Antibody Fv designs against a Pirellulaceae BON domain-containing protein

An arginine on a helix, with a phenylalanine as its next neighbour, marks the site that this antibody Fv faces on the BON domain-containing protein from Pirellulaceae. All structures and binding effects described here are computed, and none has been measured.

Target sequence: MISSSMKDIRSRVVTALAASSNPRLRFIQVELDEEHENTVCLSGRVASFYQKQLAQELVRSIDSDVEVRNDLRVDDSTW

Starting design: VH: QVQLVQSGAEVKKPGASVKVSCKAFGYDFTDSIIHWVRQAPGQGLEWVGWILPHAGYTNYAQKFQGRVTMTRDTSISTAYMELSRLRSDDTAVYYCARDGPETLAFDIWGQGTMVTVSS VL: DIQMTQSPSSVSASVGDRVTIACRASESVDNYLNWYQQRPGKAPQLLIYAASTLQSGVPSRFSGSGSGTDFTLTINSLQPEDFATYYCQQSLGAPYTFGGGTKLEIK

Predicted complex (target, then binder):
């Protein structure tokens, strides 16, 4: 079940990722979990674990009560 | 091969609207961002805005807020830009371009669509 | 908004010459600076991204340098196909602003 408040949270997250000072974050895909209420799913590829964490913290800064499923894949040989 | 193919040239009167299409080939349309850039005759490049094809979300340059609408149809890998309340200084070639995570640059451009606004 | 200033606005040069084009950003863009070539009547094409990385298929006579606010495109040993207009662009964030362009003409 997806509420109008969760659709608003998704939109705010997408906008914030696209406006991030880390420009690679604009490619992160944000979906709502149809099976779990109050959950935002992050997917796509990032260059570092730092970027993966930054995206997750960004969601939590928008709404601390929202659960985050962080499916981002780190595609950087520096790790 | 990766390419972006745009719709044909348009001639419009002031006050009308135009909708330009941009069809993607050879890559996953939802993995990248589509930007729109215009170029008035003899002038430089001007960023109009972007759309995230996966989510459908957009970001427009302030100059175009309220007059531009960017949409997409993922089933046919096509992005659209509609510009309303046209005026003569909207006469330009309108390009679509792909922005990808590996370059953070516009690595593929459409061929351009000439939009002429005249009385 | 980050303003991008290119100089010169035009340059006249001969085949075999070395040409340098400057681009300055109004605030730091780190290395998120791209260069495009536009031949008359054609769409722009990506030459260099991340300030100094050549796009696949771009000849090695092209090079980019700089970081922060001051950037340079260099073309060594000009060829006939290099006579075009060159644009810099910051890709740090929206609005993705371009420089005013540098038209490279045959002398």
């Amino acid at each position: 079940m997806i509420s109008s408040s969760m659709k608003d949270i998704r939109s705010r997250v997408v906008t914030a990722l696209a406006a991030s000072s880390n420009p690679r974050l604009r490619f992160i895909q944000v979906e709502l979990d149809e099976e779990h209420e109050n959950t935002v799913c992050l997917s796509g590829r990032v260059a570092s674990f730092y970027q993966k964490q930054l995206a997750q913290e960004l969601v939590r800064s928008i709404d601390s009560d929202v659960e985050v499923r962080n499916d981002l894949r780190v595609d950087d040989s520096t790790w | 091969q990766v390419q972006l193919v745009q719709s044909g040239a348009e001639v419009k009167k002031p006050g009308a609207s135009v909708k330009v299409s941009c069809k993607a080939f050879g890559y996953d349309f939802t993995d990248s961002i589509i930007h729109w850039v215009r170029q008035a005759p003899g002038q430089g490049l001007e960023w109009v805005g972007w759309i995230l094809p996966h989510a459908g979300y957009t970001n427009y340059a302030q100059k175009f807020q309220g007059r531009v609408t960017m949409t997409r149809d993922t089933s046919i890998s096509t992005a659209y830009m509609e510009l309303s309340r046209l005026r003569s200084d909207d006469t330009a070639v309108y390009y679509c371009a792909r922005d990808g995570p590996e370059t953070l640059a516009f690595d593929i451009w459409g061929q351009g669509t000439m939009v002429t606004v005249s009385s | 908004d980050i303003q991008m200033t290119q100089s010169p606005s035009s340059v006249s040069a001969s085949v075999g010459d070395r040409v340098t084009i400057a681009c300055r950003a109004s605030e730091s863009v780190d290395n998120y600076l791209n260069w495009y070539q536009q031949r008359p009547g054609k769409a722009p094409q990506l030459l260099i991204y991340a300030a100094s990385t050549l796009q696949s298929g771009v000849p090695s006579r092209f090079s980019g340098s700089g970081s922060g606010t001051d950037f340079t495109l260099t073309i060594n040993s000009l060829q006939p196909e290099d006579f075009a207009t060159y644009y810099c662009q910051q890709s740090l964030g929206a609005p993705y602003t371009f420089g005013g362009g540098t038209k490279l003409e045959i002398k």

Antibody residues carry the prefix HC (heavy chain) or LC (light chain), and residues without a prefix belong to the target. Numbering runs sequentially along each chain and follows no antibody scheme.

In the starting model the arginine, R26, forms a salt bridge with HC D99 and lies against HC I33 and LC Y96. HC I33 and the HC CDR3 loop meet the phenylalanine, F27, while LC Y32, LC L92 and HC L104 gather around P23. HC CDR2 reaches the helix bearing V14 and A18, as well as the strand residue Q29. Each design below makes one swap in the working design, meaning the best so far, and is compared with it.

1. The predicted change in binding for HC I33Q is a decrease. The isoleucine, in CDR1, rests against R26 and F27, and the glutamine variant yields no reliable pose. A polar amide plausibly makes a poorer partner for the F27 ring, though there are no new contacts to confirm this. The isoleucine stays.

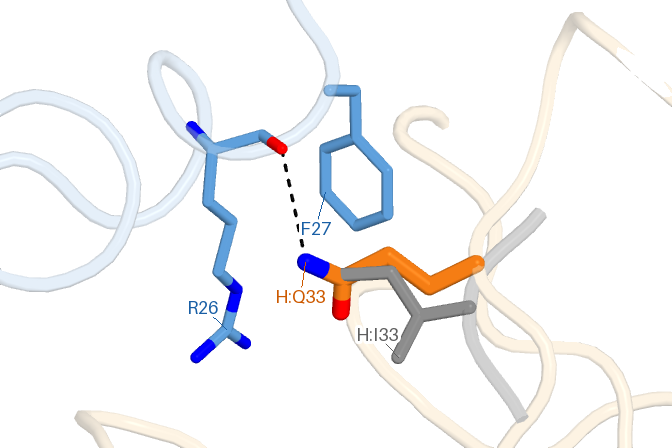
HC I33Q beside R26 and F27, with the old side chain in gray, the new one in orange and the target's residues in blue. In every panel, a dashed line is a polar contact in that particular model; some don't hold up in repeat predictions, and the text doesn't count them.

2. Predicted affinity after HC D99E stands below that of the working design. This CDR3 aspartate pairs with R26 and touches F27. Glutamate keeps the charge but is longer by a methylene, and the variant cannot be placed with confidence. The loop as it stands may not accommodate the extra length, and the swap is dropped.

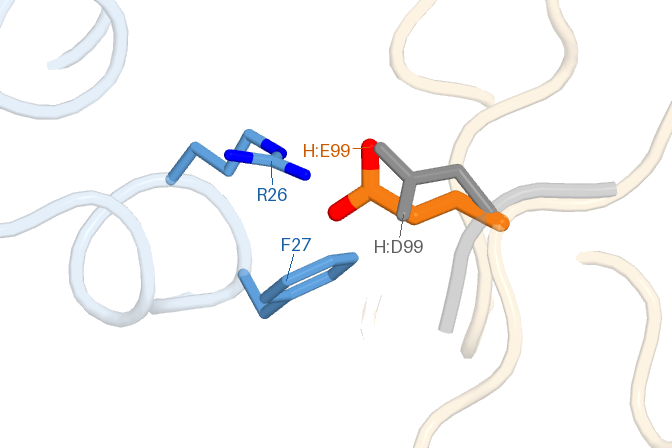
HC D99E laid onto the earlier design's pose, with R26 and F27.

3. Built into the working design, HC L104Y loosens modelled binding. The leucine, also in CDR3, fits against P23, R24 and F27. With tyrosine the arrangement of the complex is uncertain, so any difficulty in seating the larger ring in this version of the loop is conjecture. The starting design remains the working design.

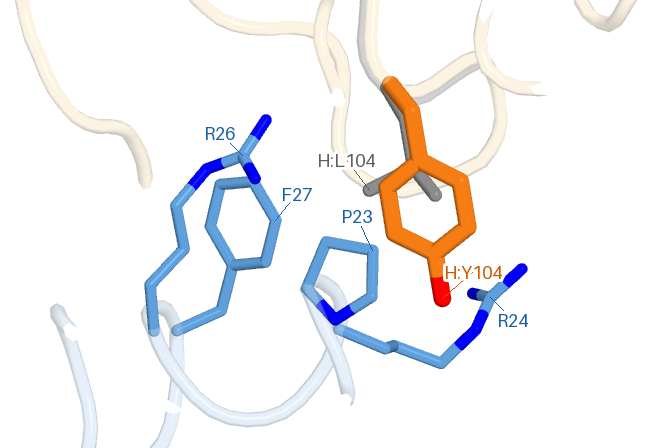
HC L104Y overlaid on the earlier design's pose, with P23, R24, R26 and F27.

4. HC G100T helps predicted binding. Glycine and threonine alike only graze F27, so direct contact does little to explain the gain. Elsewhere, however, the backbone of LC S91 gains a hydrogen bond to R26. Threonine allows fewer backbone conformations than glycine, and it may steady HC CDR3 in a shape that seats R26 better between the chains. The swap is carried forward.

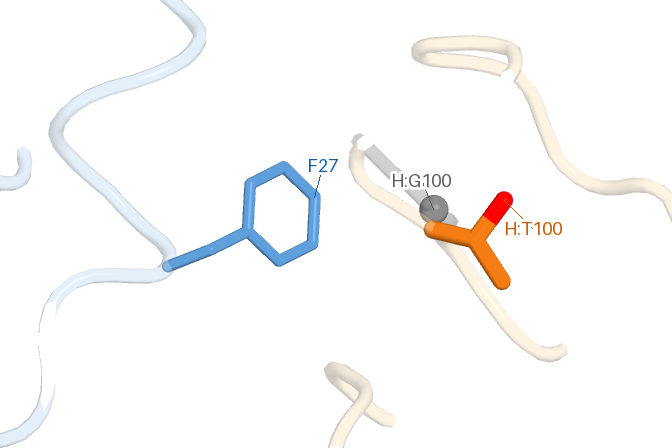
HC G100T next to F27.

5. HC I33Q, now made alongside HC T100, is expected to be detrimental to binding. This time the glutamine can be placed: it lies against R26 and F27, as isoleucine does, and adds a hydrogen bond to R26. That bond apparently does not repay the cost of taking an amide out of water and giving up a branched hydrocarbon. The working design keeps isoleucine.

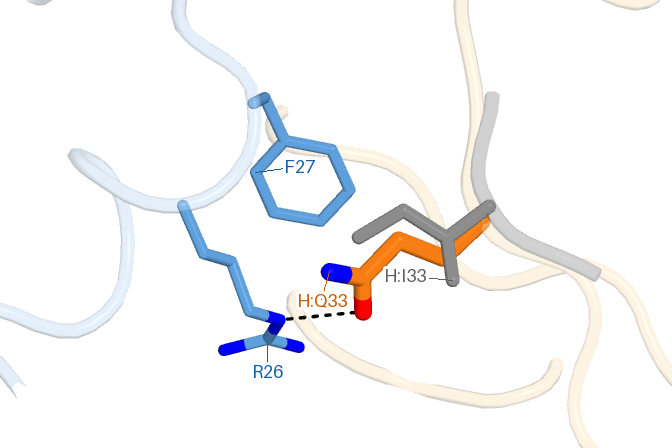
HC I33Q with the target's R26 and F27.

6. Relative to the working design, HC D99E is predicted to favor complex formation. Glutamate retains the salt bridge to R26 and the contact with F27. In addition, R26 gains hydrogen bonds from LC Y96 and the backbone of LC L92, and HC P101 meets W79. The longer acid may hold R26 where the light chain can engage it more fully. This variant differs from design 2 only by HC G100T, so the value of glutamate depends on its neighbour. The working design now carries both swaps.

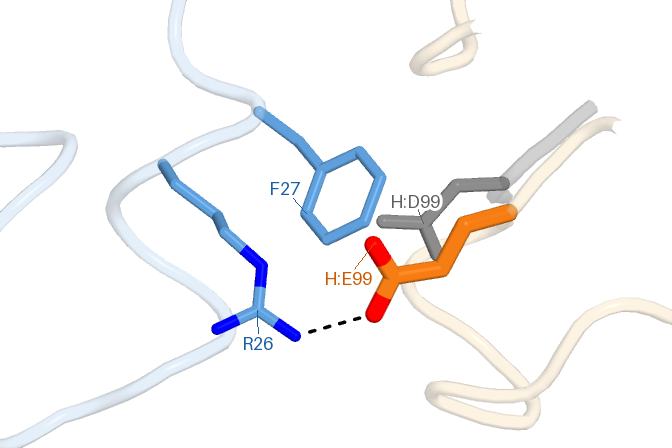
HC D99E beside R26 and F27.

7. For HC E99R, the computed change in binding is a large decrease. The swap replaces the acidic partner of R26 with another positive charge, and no dependable pose emerges. Loss of the salt bridge, together with repulsion between the arginines, is the likely cause. Glutamate is retained.

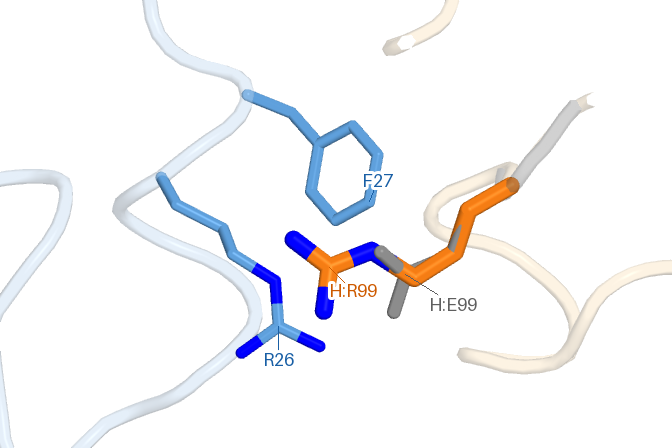
HC E99R placed on the earlier design's pose, with R26 and F27.

8. Modelled affinity after HC E99Q falls far below that of the working design. Glutamine still touches F27, but the salt bridge is gone, and R26 also loses its contacts with HC I33 and LC Y96 and its hydrogen bond to the LC S91 backbone. Because glutamine is nearly the same size as glutamate, the result points to the charge, which seems to hold R26 in place for its other partners. The swap is not kept.

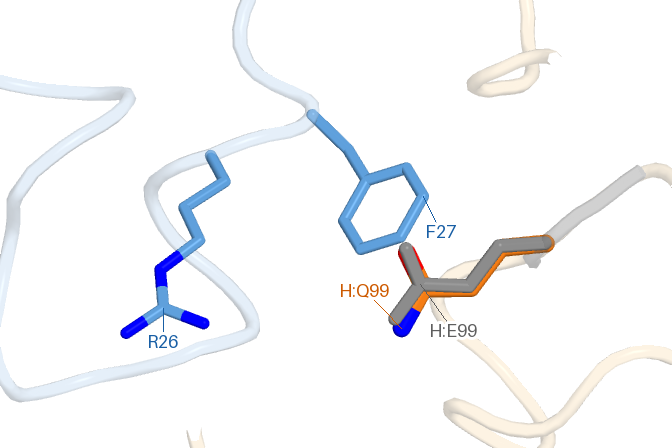
HC E99Q facing R26 and F27.

9. Introduced into the working design, HC D31G leaves predicted binding about the same. By this stage the CDR1 aspartate forms a hydrogen bond with Q29, whereas glycine only brushes F27 and Q29. Such a bond may be worth little if water can satisfy both partners equally well. The working design is unchanged.

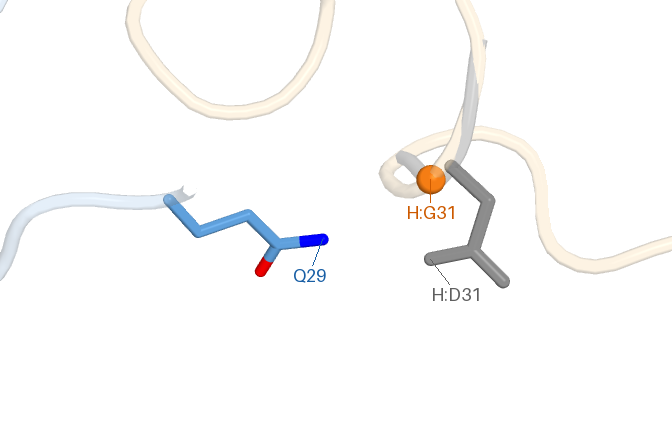
HC D31G near Q29.

10. HC I33E badly hurts computed binding. An acid replaces the isoleucine that lies against R26 and F27, and the model settles on no trustworthy pose. Although R26 is positive, it already pairs with HC E99. Another carboxylate would probably be costly to bury beside F27 and might repel that glutamate. Isoleucine stays.

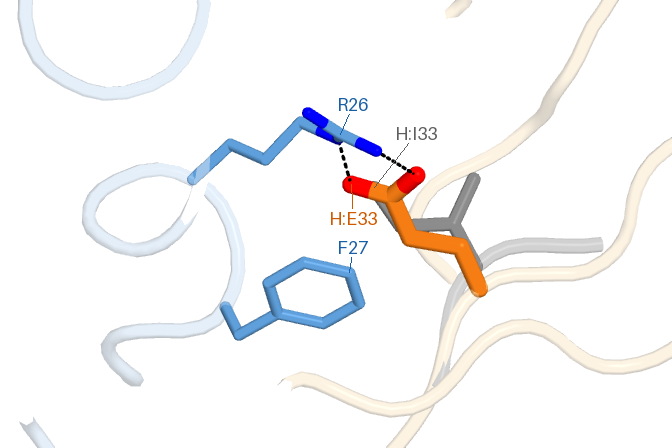
HC I33E shown with R26 and F27.

11. LC G93L is predicted to be neutral for binding. The glycine, in CDR3, makes only glancing contact with R26, and leucine makes equally faint contact with S20. The added hydrophobic bulk seems to find no surface to cover, and it is not carried forward.

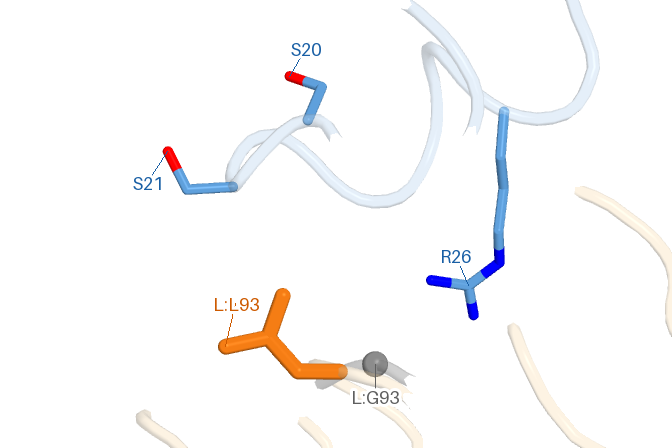
LC G93L near S20, S21 and R26.

12. In the model, LC L92K seems to leave complex formation largely unaffected. Lysine gives up the contact that this CDR3 leucine makes with P23 but keeps the backbone hydrogen bond to R26. The position may therefore contribute mainly through its main chain, which either residue supplies. The working design keeps leucine.

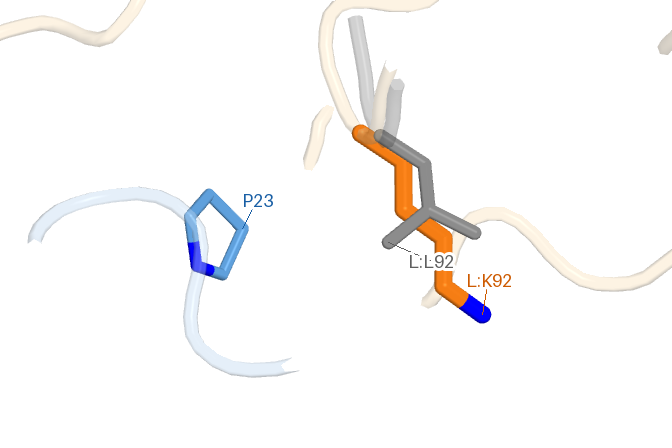
LC L92K beside P23.

13. The prediction for HC P101L is essentially no change in binding. Leucine preserves this CDR3 position's backbone hydrogen bond to R24 and its contact with F27. It trades W79 for contacts with R24 and R45, while HC L104 loses touch with P23. These gains and losses may simply cancel, and proline is retained.

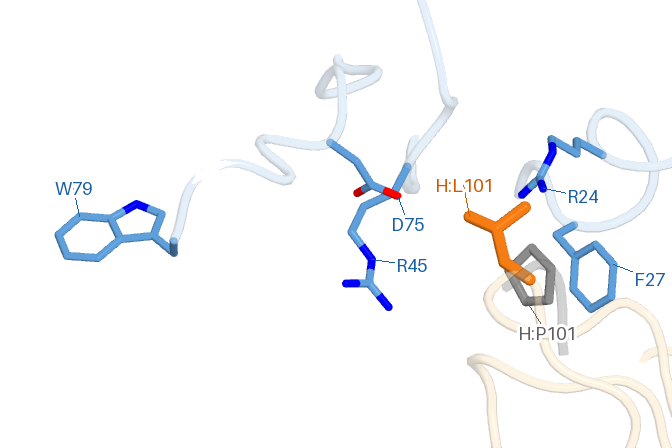
HC P101L among R24, F27, R45, D75 and W79.

14. Expected affinity after HC L104Y stands about level with that of the working design. Tyrosine covers P23, R24 and F27 as leucine does and also reaches W79, but HC P101 loses both its W79 contact and its backbone hydrogen bond to R24. Unlike the loop in design 3, the one carrying HC T100 and HC E99 appears to tolerate the ring, though it gains nothing overall. Leucine stays.

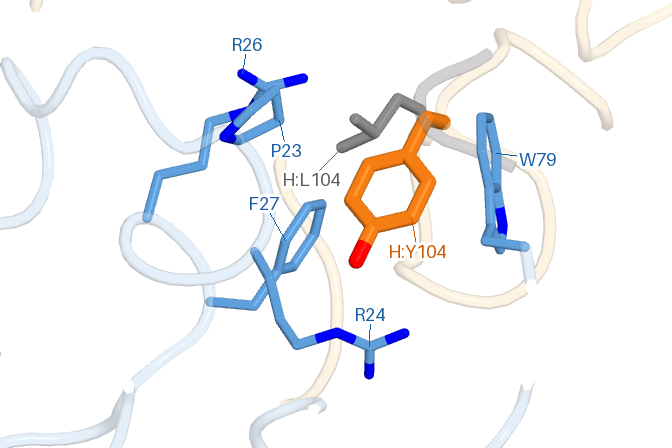
HC L104Y with P23, R24, R26, F27 and W79.

15. Placed in the working design, HC I33L weakens predicted binding. Leucine still lies against R26 and F27, but the hydrogen bond from HC D31 to Q29 disappears. Design 9 gives up that bond at no evident cost, so its loss is unlikely to be the whole explanation. Isoleucine branches closer to the backbone, which may fit the site or support CDR1 better. The swap is dropped.

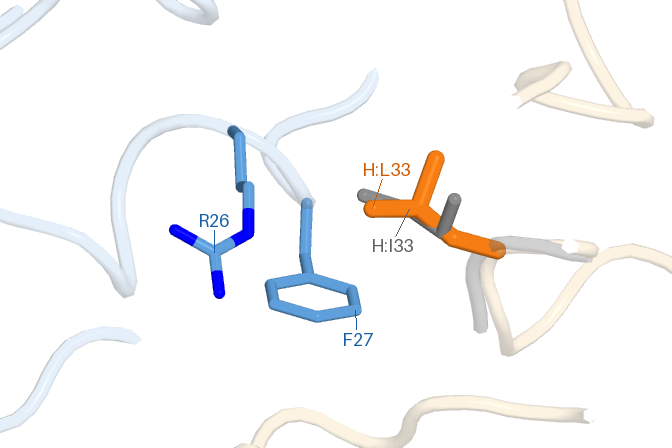
HC I33L against R26 and F27.

16. LC Y96F improves computed binding. The CDR3 ring still rests against R26, while the tyrosine's hydrogen bond to R26 is lost, as is the contact between HC P101 and W79. These losses do not explain the gain. One possibility is that the hydroxyl costs more to bury than it returns, since R26 already has other polar partners. The swap is kept.

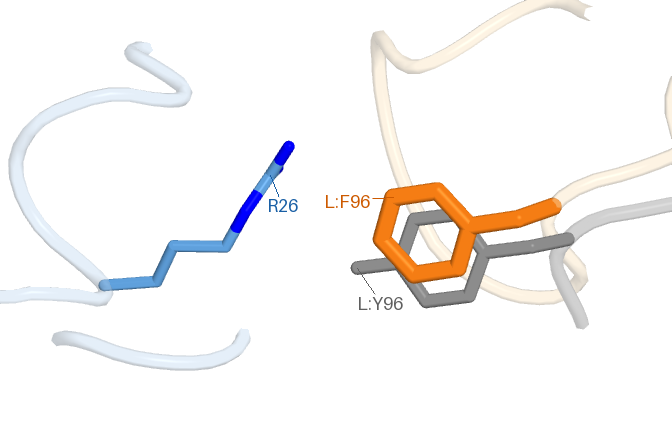
LC Y96F next to R26.

Design 16 is the best of the series. It combines HC D99E, HC G100T and LC Y96F, its interface is modelled with confidence, and it is predicted to bind far better than the starting design.

Final design: VH: QVQLVQSGAEVKKPGASVKVSCKAFGYDFTDSIIHWVRQAPGQGLEWVGWILPHAGYTNYAQKFQGRVTMTRDTSISTAYMELSRLRSDDTAVYYCARETPETLAFDIWGQGTMVTVSS VL: DIQMTQSPSSVSASVGDRVTIACRASESVDNYLNWYQQRPGKAPQLLIYAASTLQSGVPSRFSGSGSGTDFTLTINSLQPEDFATYYCQQSLGAPFTFGGGTKLEIK

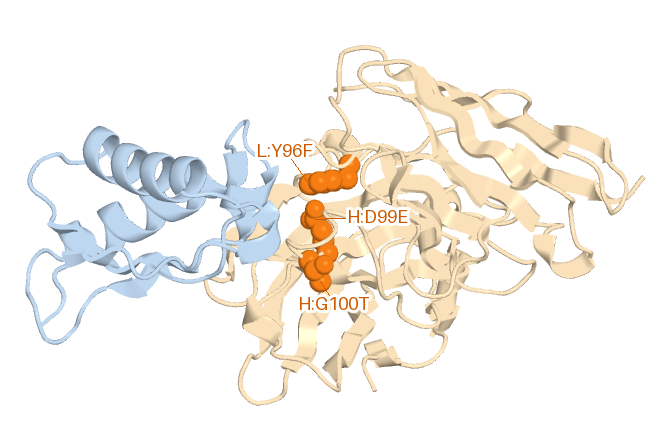
The whole final complex, with the target in pale blue, the antibody in pale orange and the side chains that differ from the start as orange spheres.

The predictions favor a binder built around R26 and F27. For R26 they call for an acid at HC 99, preferably glutamate when threonine occupies HC 100 and aspartate when glycine does. Backbone hydrogen bonds from LC S91 and LC L92 accompany that salt bridge, along with an aromatic ring at LC 96, where phenylalanine ranks above tyrosine. At HC 33, which touches both R26 and F27, hydrophobic character and shape both appear to count, since isoleucine outranks glutamine, glutamate and even leucine.

Around this core, HC 31, HC 101, LC 92 and LC 93 accept the swaps tried with little predicted effect, and HC 104 accepts tyrosine only in the loop carrying HC E99 and HC T100. The final model also sets HC CDR2 against V14, T15 and A18 and pairs HC E102 with R45, but no swap tests those contacts. What the predictions disfavor most is neutralizing or reversing the charge at HC 99, or placing an acid at HC 33. They also caution against choosing a side chain merely because it offers R26 another hydrogen bond: at both HC 33 and LC 96, a nonpolar residue without that bond fares better.